Swapping residues in a nanobody against a mycobacterial DUF2795 protein

The target is a DUF2795 domain-containing protein from Mycobacterium, possibly just one domain of it: MTDEEEIELERVLSAISYPCDKAELLRRARADSTDDEVLSRLELLPDRVYEGADEALMFADDSERYQSGDPLT

The starting nanobody, numbered sequentially along its chain: QVQLQESGGGLVQAGGSLRLSCAASAAIFRLYNLGWYRQAPGKERAAAAAAFTSGGTVAADSVKGRFTISRDNAKNTVYLQMNSLKPEDTAVYYCAARRPLRLRWSYWGQGTQVTVSS

Structure prediction before any mutation:
């Protein structure tokens, strides 16, 4: 994910009204953004009710982004 | 200059408990979301739990009901209480700090080993 895509993901998730389940989160995100990488990442979110943007960002930033066992570089 | 310092790891039998501590600087503790990640051998690092500046907390589904995150404002320390430990909880546990509404984690601790024997 590029820096621009990360900024877009942050913007999209910050604009959502919480609490919000995954289906509603995706509906709102698709209405707000056309960035395919951002939307594809949100489709991978766990199926749960999100209580705020920081929770959604945590799950959107799946463990795969910290792969290799090293702290973030 | 150490920004986050984990402690409390060790060897424990399955079904046992441990409490991990993450001491943060006063500025980080006050202004940042604080979380725990873990990395098991041969696996990718995964989120375990977080405490947000909003006052909310979250735990990953795999540890929900067993792990509880809490804060000690007097000590600028976040705790991870781990109960009903299983061998699959064996991992290096990392404390991390992230500004609200950001994707990237700004600070990481060195990690503390938790080993759960059967």
């Amino acid at each position: 994910m590029t820096d621009e895509e990360e900024i877009e993901l942050e913007r999209v998730l910050s604009a959502i009204s919480y609490p919000c389940d995954k289906a509603e989160l995706l509906r709102r995100a698709r209405a707000d953004s056309t960035d395919d990488e951002v939307l594809s990442r949100l489709e991978l979110l766990p199926d749960r009710v999100y209580e705020g943007a920081d929770e959604a960002l945590m799950f959107a930033d799946d463990s795969e982004r910290y792969q290799s066992g090293d702290p973030l570089t | 200059q150490v920004q986050l310092q984990e402690s409390g790891g060790g060897l424990v039998q399955a079904g046992g408990s441990l409490r991990l501590s993450c001491a943060a600087s006063a500025a980080i503790f006050r202004l940042y979301n604080l979380g725990w990640y873990r990395q098991a051998p041969g696996k990718e690092r995964a989120a375990a739990a977080a405490a947000f500046t909003s006052g909310g907390t979250v735990a990953a589904d795999s540890v929900k009901g067993r792990f509880t995150i809490s804060r000690d404002n007097a000590k600028n320390t976040v705790y991870l209480q781990m109960n009903s430990l299983k061998p699959e909880d064996t991992a290096v546990y990392y404390c991390a700090a992230r500004r609200p509404l950001r994707l990237r984690w700004s600070y990481w601790g060195q990690g503390t080993q938790v080993t759960v024997s059967s």

Every structure and binding effect here is a computer prediction, not a measurement.

The first trial puts proline in place of Arg98 and leucine in place of Pro100, both in the binder's CDR3 loop. The predicted outcome, compared with the starting design, is a large loss. Arg98 originally hydrogen-bonds to the backbone of target Asp54 and rests against target Leu57, while Pro100 only grazes Asp54. The variant has no reliable docked position. Proline restricts the backbone, so relocating it may reshape the loop.

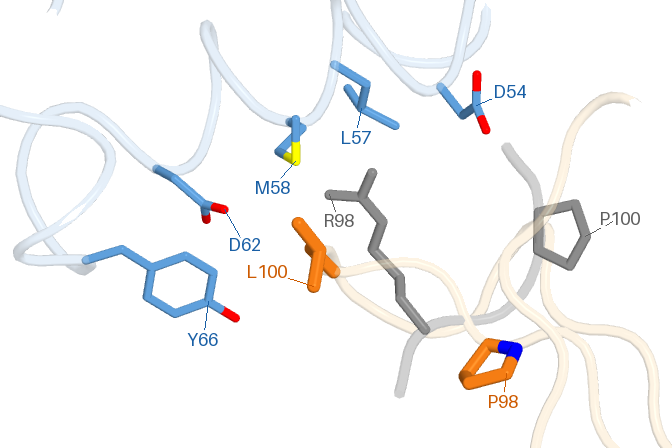
Proline at 98 and leucine at 100 near target Asp54, Leu57 and Met58, with old side chains gray, new ones orange and target residues blue. Only one of the repeated predictions is pictured each time, with dashes for its possible hydrogen bonds; some don't hold up in repeat predictions, and the text doesn't count them.

Next come serine in place of Arg98 and tyrosine in place of Arg102, also in CDR3. Predicted binding suffers badly. Arg102 had only brushed target Glu10, Asp54 and Leu57, and the variant cannot be placed with confidence. Removing two positive charges may weaken attraction to this acidic target, though neither swap can be blamed individually.

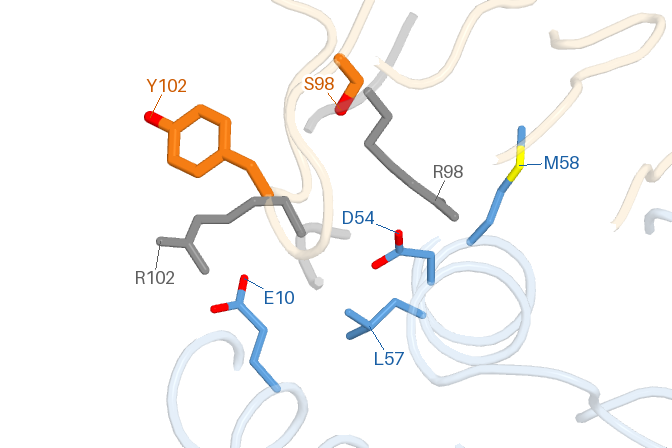
Serine at 98 and tyrosine at 102 near target Glu10, Asp54 and Leu57.

Given aspartate in place of Ala50 in CDR2 and serine in place of Arg102, the variant is expected to fall far short of the starting design. Again no dependable complex emerges. Ala50 had sat against target Met58, a greasy neighbor that would offer a buried aspartate little compensation for losing water.

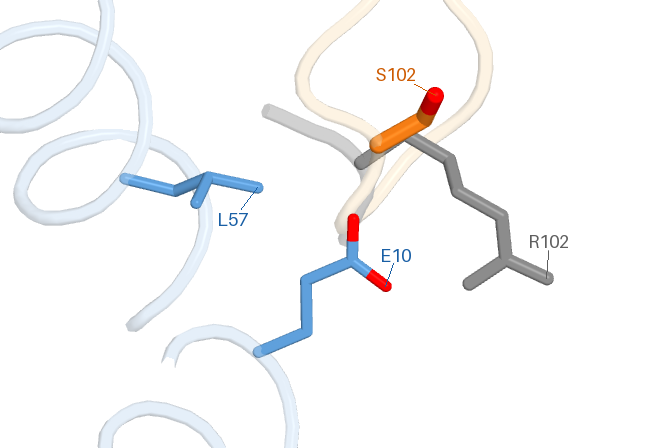
Serine at 102 beside target Glu10 and Leu57.

With methionine in place of Leu34 in CDR1 and lysine in place of Arg102, the predicted result is a gain. Position 34 makes no lasting target contact either way. Lys102, however, turns arginine's glancing touch into a salt bridge with target Glu10, and binder Ala47 gains a backbone hydrogen bond to target Asp62. The bridge is a plausible contributor, but an indirect effect of Met34 is possible too. Both swaps carry forward into the current lead.

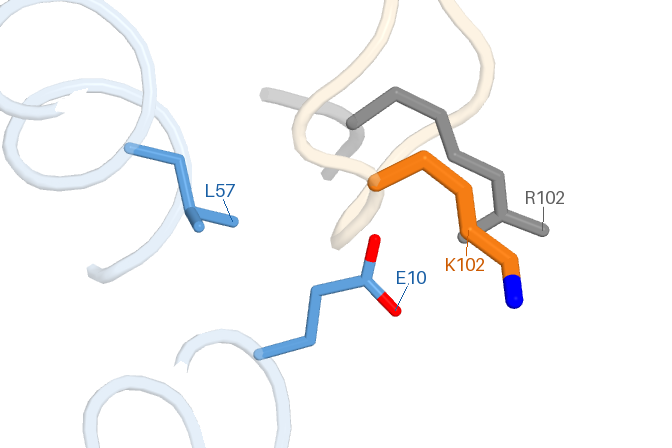
Lysine at 102 beside target Glu10 and Leu57.

When methionine goes in place of Phe52 in CDR2 and isoleucine in place of Leu103 in CDR3, modelled binding weakens. Phe52 lies against target Asp54 and Glu55, whereas methionine holds only Asp54. Leu103 nestles among target Glu6, Leu9, Glu10, Leu57 and Asp61, with a backbone hydrogen bond to Glu10. Isoleucine, which branches closer to the backbone, keeps all of this except Leu9. Binder Arg98 also loses touch with target Met58, so looser packing overall may be the cost.

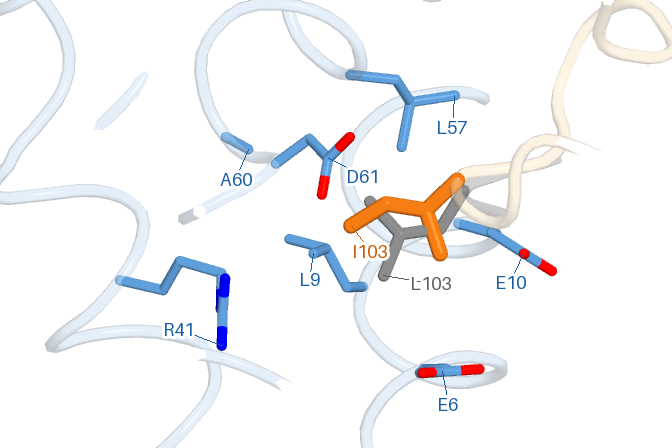
Isoleucine at 103 among target Glu6, Leu9, Glu10, Leu57 and Asp61.

A variant with tyrosine in place of Phe52 and serine in place of Leu103 is expected to bind far less well than the current lead. It finds no convincing docking. Tyrosine retains the ring that lay on target Asp54 and Glu55, but serine is too small and polar to replace leucine against target Leu9 and Leu57, making it the likelier culprit.

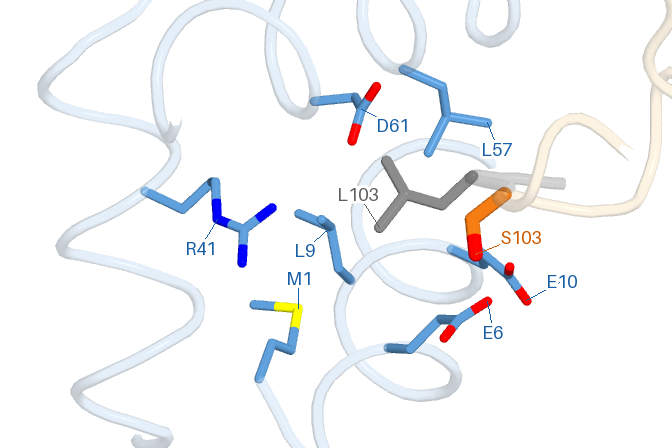
Serine at 103, overlaid on the earlier design's pose, among target Glu6, Leu9, Glu10 and Leu57.

For serine in place of Leu103 together with histidine in place of Trp105, the computed outcome is a heavy loss. Trp105, in CDR3, had only skimmed target Met58 and Asp61, and the new complex is too uncertain to read. Serine at 103 has now fared badly with different partners, strengthening the suspicion that this spot needs hydrophobic bulk.

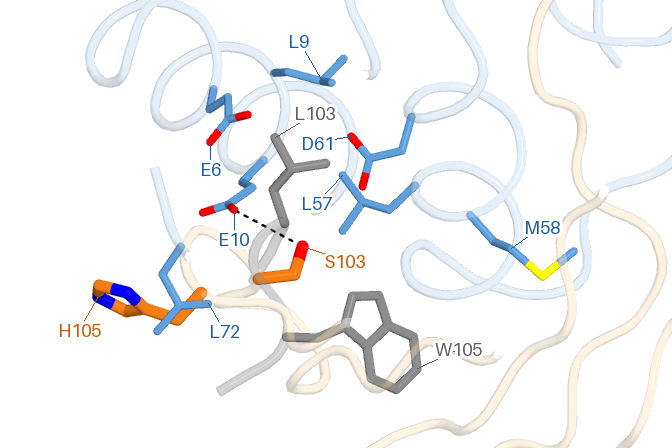
Serine at 103 and histidine at 105 near target Leu9, Leu57, Met58 and Asp61.

With serine in place of Pro100 and threonine in place of Leu103, predicted binding drops sharply. No trustworthy arrangement remains. Threonine is short and polar, probably a poor filler for leucine's niche by target Leu9 and Leu57. Pro100 scarcely meets the target, but losing it could loosen the loop.

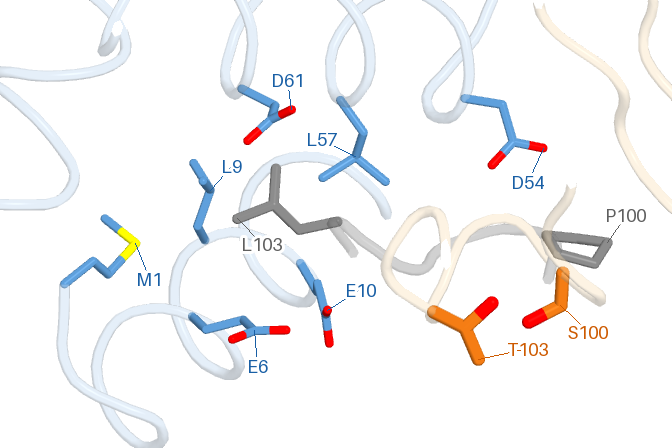
Serine at 100 and threonine at 103, overlaid on the earlier design's pose, near target Leu9, Glu10, Asp54 and Leu57.

Given arginine in place of Gly56 in CDR2 and glutamine in place of Arg98, the variant is expected to surpass the current lead. Where glycine made no steady contact, Arg56 leans on target Glu51 and forms a salt bridge with target Glu55. Gln98 gives up arginine's contacts with target Asp54, Leu57 and Met58, the binder shifts, and its Arg104 loses a salt bridge to target Asp3. The new charge pairing may outweigh these losses. Arg98 is evidently dispensable here, so its lost contacts alone may not explain the first two trials. Both swaps are kept.

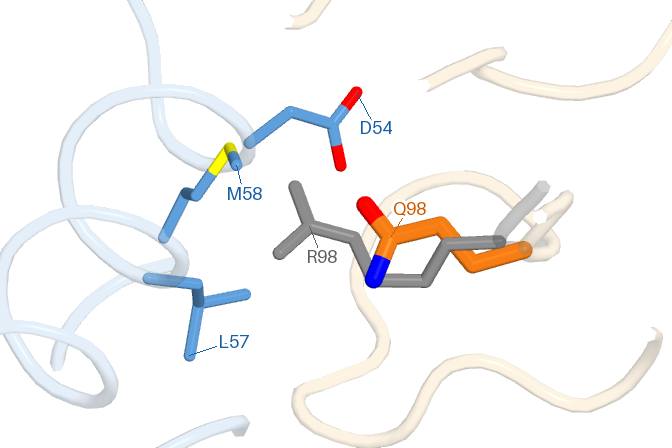
Glutamine at 98 near target Asp54, Leu57 and Met58.

The forecast for tryptophan in place of Val58 in CDR2 and arginine in place of Pro100 is a large loss. Binder Val58 had fitted against target Glu55 and Met58, and Pro100 had lightly touched target Asp54. The variant has no credible placement. Tryptophan may crowd valine's space, or the loop may again miss its proline.

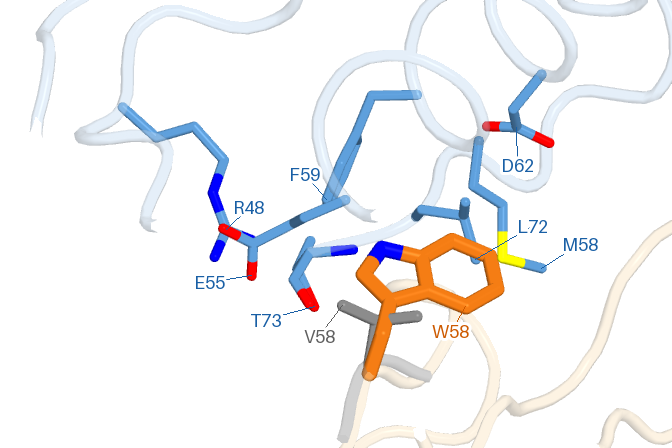
Tryptophan at 58, overlaid on the earlier design's pose, near target Glu55, Met58 and Phe59.

On swapping in glycine in place of Phe52 and isoleucine in place of its neighbor Thr53, modelled binding suffers greatly. The docking becomes unreliable. Thr53 had no regular target contact, while Phe52 covered target Asp54, Glu55 and Met58. Glycine has no side chain to cover that stretch of helix, which is the more obvious explanation.

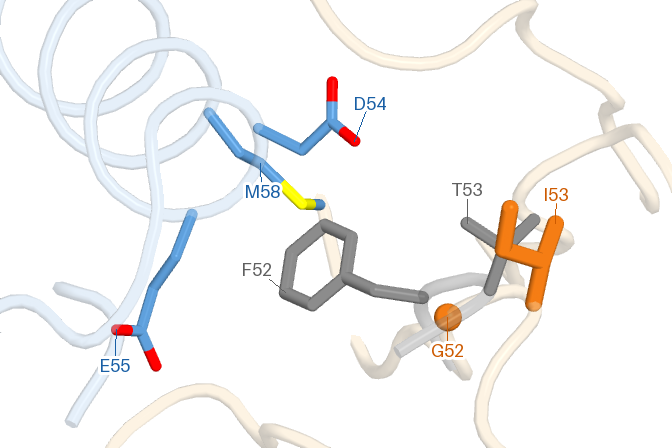
Glycine at 52 and isoleucine at 53, overlaid on the earlier design's pose, near target Asp54, Glu55 and Met58.

With glutamate in place of Arg30 in CDR1 and glycine in place of Ala50, the variant should, by prediction, outdo the current lead. Neither residue at 30 steadily touches the target, and Gly50 only grazes the target Met58 that alanine pressed against. The binder moves, and its Arg56 loses the salt bridge to target Glu55. These contacts do not explain the gain, although removing a methyl group might let the surfaces settle differently. Both swaps join the lead.

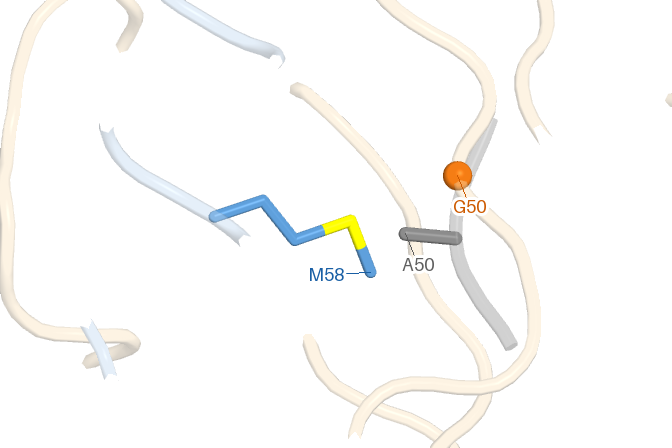
Glycine at 50 beside target Met58.

Leucine in place of Val58, paired with isoleucine in place of Leu103, brings a large predicted loss. Valine now touches only target Glu55, and Leu58 extends that to Met58 and Phe59. Ile103 once more misses target Leu9 while retaining leucine's other contacts, which now include Ala60. The repeat suggests that shape matters at 103, and the extra contacts at 58 bring no rescue.

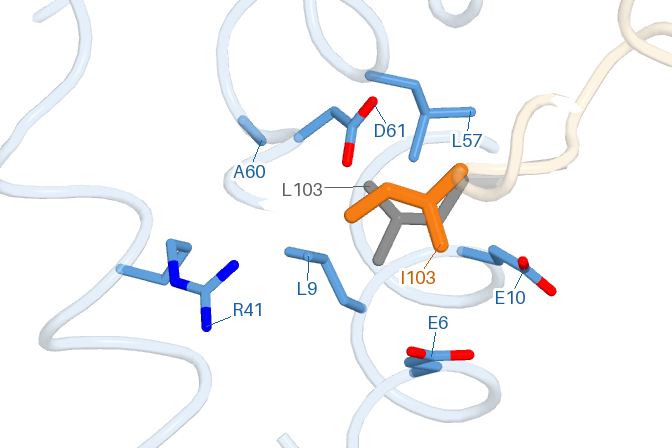
Isoleucine at 103 among target Leu9, Glu10, Leu57 and Ala60.

With glycine back in place of Arg56 and leucine in place of Val58, computed binding falls steeply. Gly56 loses arginine's hold on target Glu51, and Leu58 again reaches target Glu55, Met58 and Phe59. The binder shifts, and its Lys102 regains a salt bridge to target Glu10 that had lapsed in the lead. Losing Arg56 may hurt, but leucine's recurrence also suggests that position 58 dislikes extra bulk.

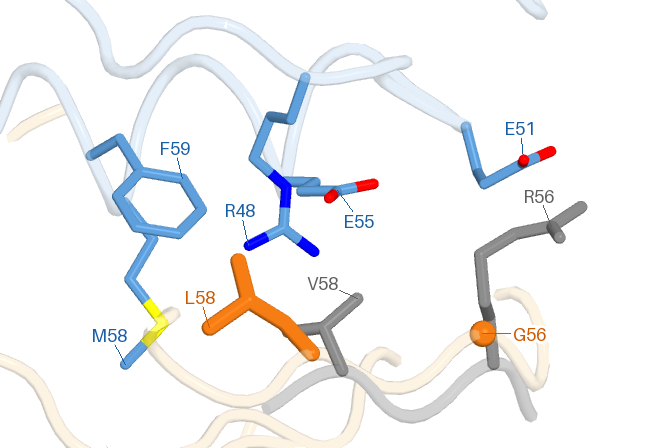
Glycine at 56 and leucine at 58 near target Glu51, Glu55, Met58 and Phe59.

Given asparagine in place of Leu101 and histidine in place of Lys102, both in CDR3, the variant is expected to fall short of the current lead. Asn101 preserves the backbone hydrogen bond to target Asp54. Lysine brushes target Glu10, Asp54 and Leu57, and histidine just Glu10 and Leu57. Such small differences leave the decline unexplained.

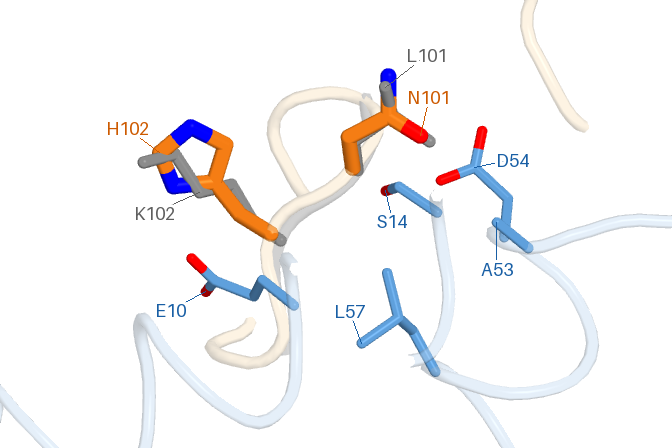
Asparagine at 101 and histidine at 102 near target Glu10, Asp54 and Leu57.

For tryptophan in place of Phe52 and histidine in place of Lys102, the predicted outcome is a wash, and the lead stays. Trp52 covers the same target Asp54, Glu55 and Met58, His102 again barely meets the target, and binder Trp108 picks up target Leu72. Another large ring seems acceptable at 52. The result also casts suspicion on Asn101 in the previous trial, unless tryptophan is masking a cost of histidine.

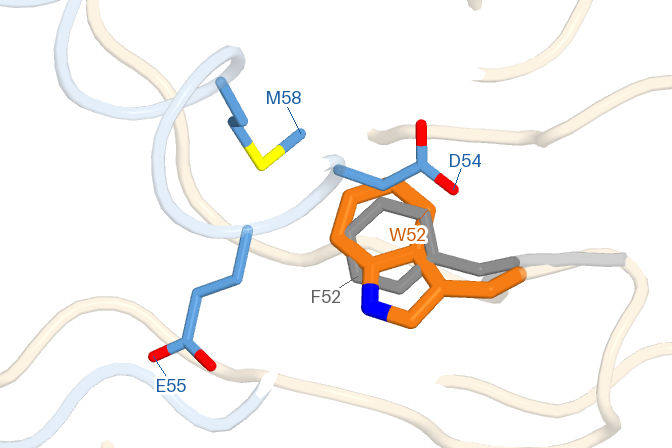
Tryptophan at 52 beside target Asp54, Glu55 and Met58.

With tyrosine in place of Arg56 and tryptophan in place of Arg104 in CDR3, predicted binding suffers severely. Tyr56 still rests on target Glu51, but Trp104 abandons arginine's packing and salt bridge with target Glu6 and lies against target Arg65 and Gln67. Binder Leu103 stops packing against target Glu10, although Lys102 bridges to it. Neutral rings probably suit these acidic patches less well than arginines.

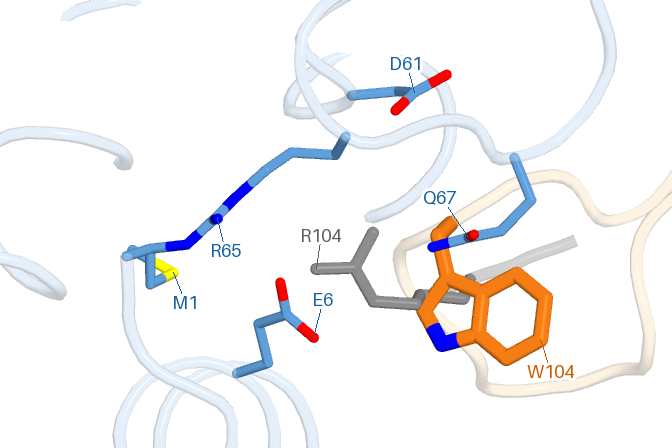
Tryptophan at 104 near target Glu6, Arg65 and Gln67.

The best design overall carries Glu30, Met34, Gly50, Arg56, Gln98 and Lys102, and is predicted to bind far better than the start, with a confidently modelled interface: QVQLQESGGGLVQAGGSLRLSCAASAAIFELYNMGWYRQAPGKERAAAAGAFTSGRTVAADSVKGRFTISRDNAKNTVYLQMNSLKPEDTAVYYCAAQRPLKLRWSYWGQGTQVTVSS

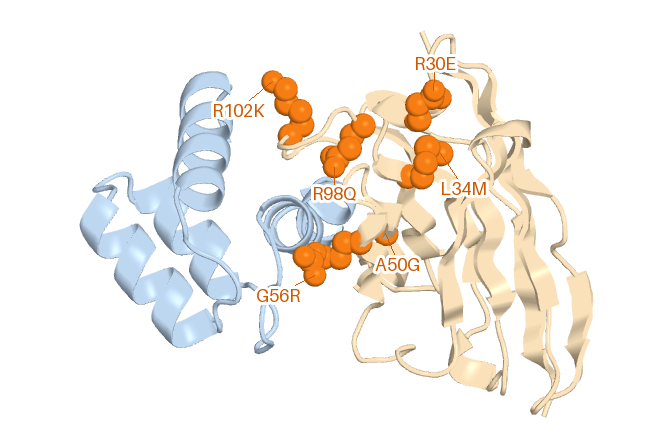
The final complex, with the target pale blue, the binder pale orange and the side chains that differ from the start as orange spheres.

The predictions favor a binder that fills this target's hydrophobic patches and offers positive charge to nearby acids, though every swap was tested with a partner. They favor leucine at binder position 103, reaching target Leu9 and Leu57, and phenylalanine or tryptophan at 52, over target Asp54, Glu55 and Met58. Arginine suits 56, beside target Glu51, and 104, paired with target Glu6. Small side chains suit 50 and 58, with glycine and valine in the best design. Lysine works at 102, though its salt bridge comes and goes, and glutamine suffices at 98.

Other modelled contacts are worth preserving. Binder Asn33 and the backbone of Leu101 hydrogen-bond to target Asp54, while binder Tyr37, Ala47 and Trp105 gather around target Met58. In the framework, binder Asp61 pairs with target Arg48, and binder Trp108 rests on target Tyr66.

The predictions argue against small polar residues or isoleucine at 103, glycine or methionine at 52, aspartate at 50, added bulk at 58, and giving up Pro100 or the arginines at 56 and 104. Extra contacts alone are a poor guide, since several variants gain some and are still predicted to bind worse.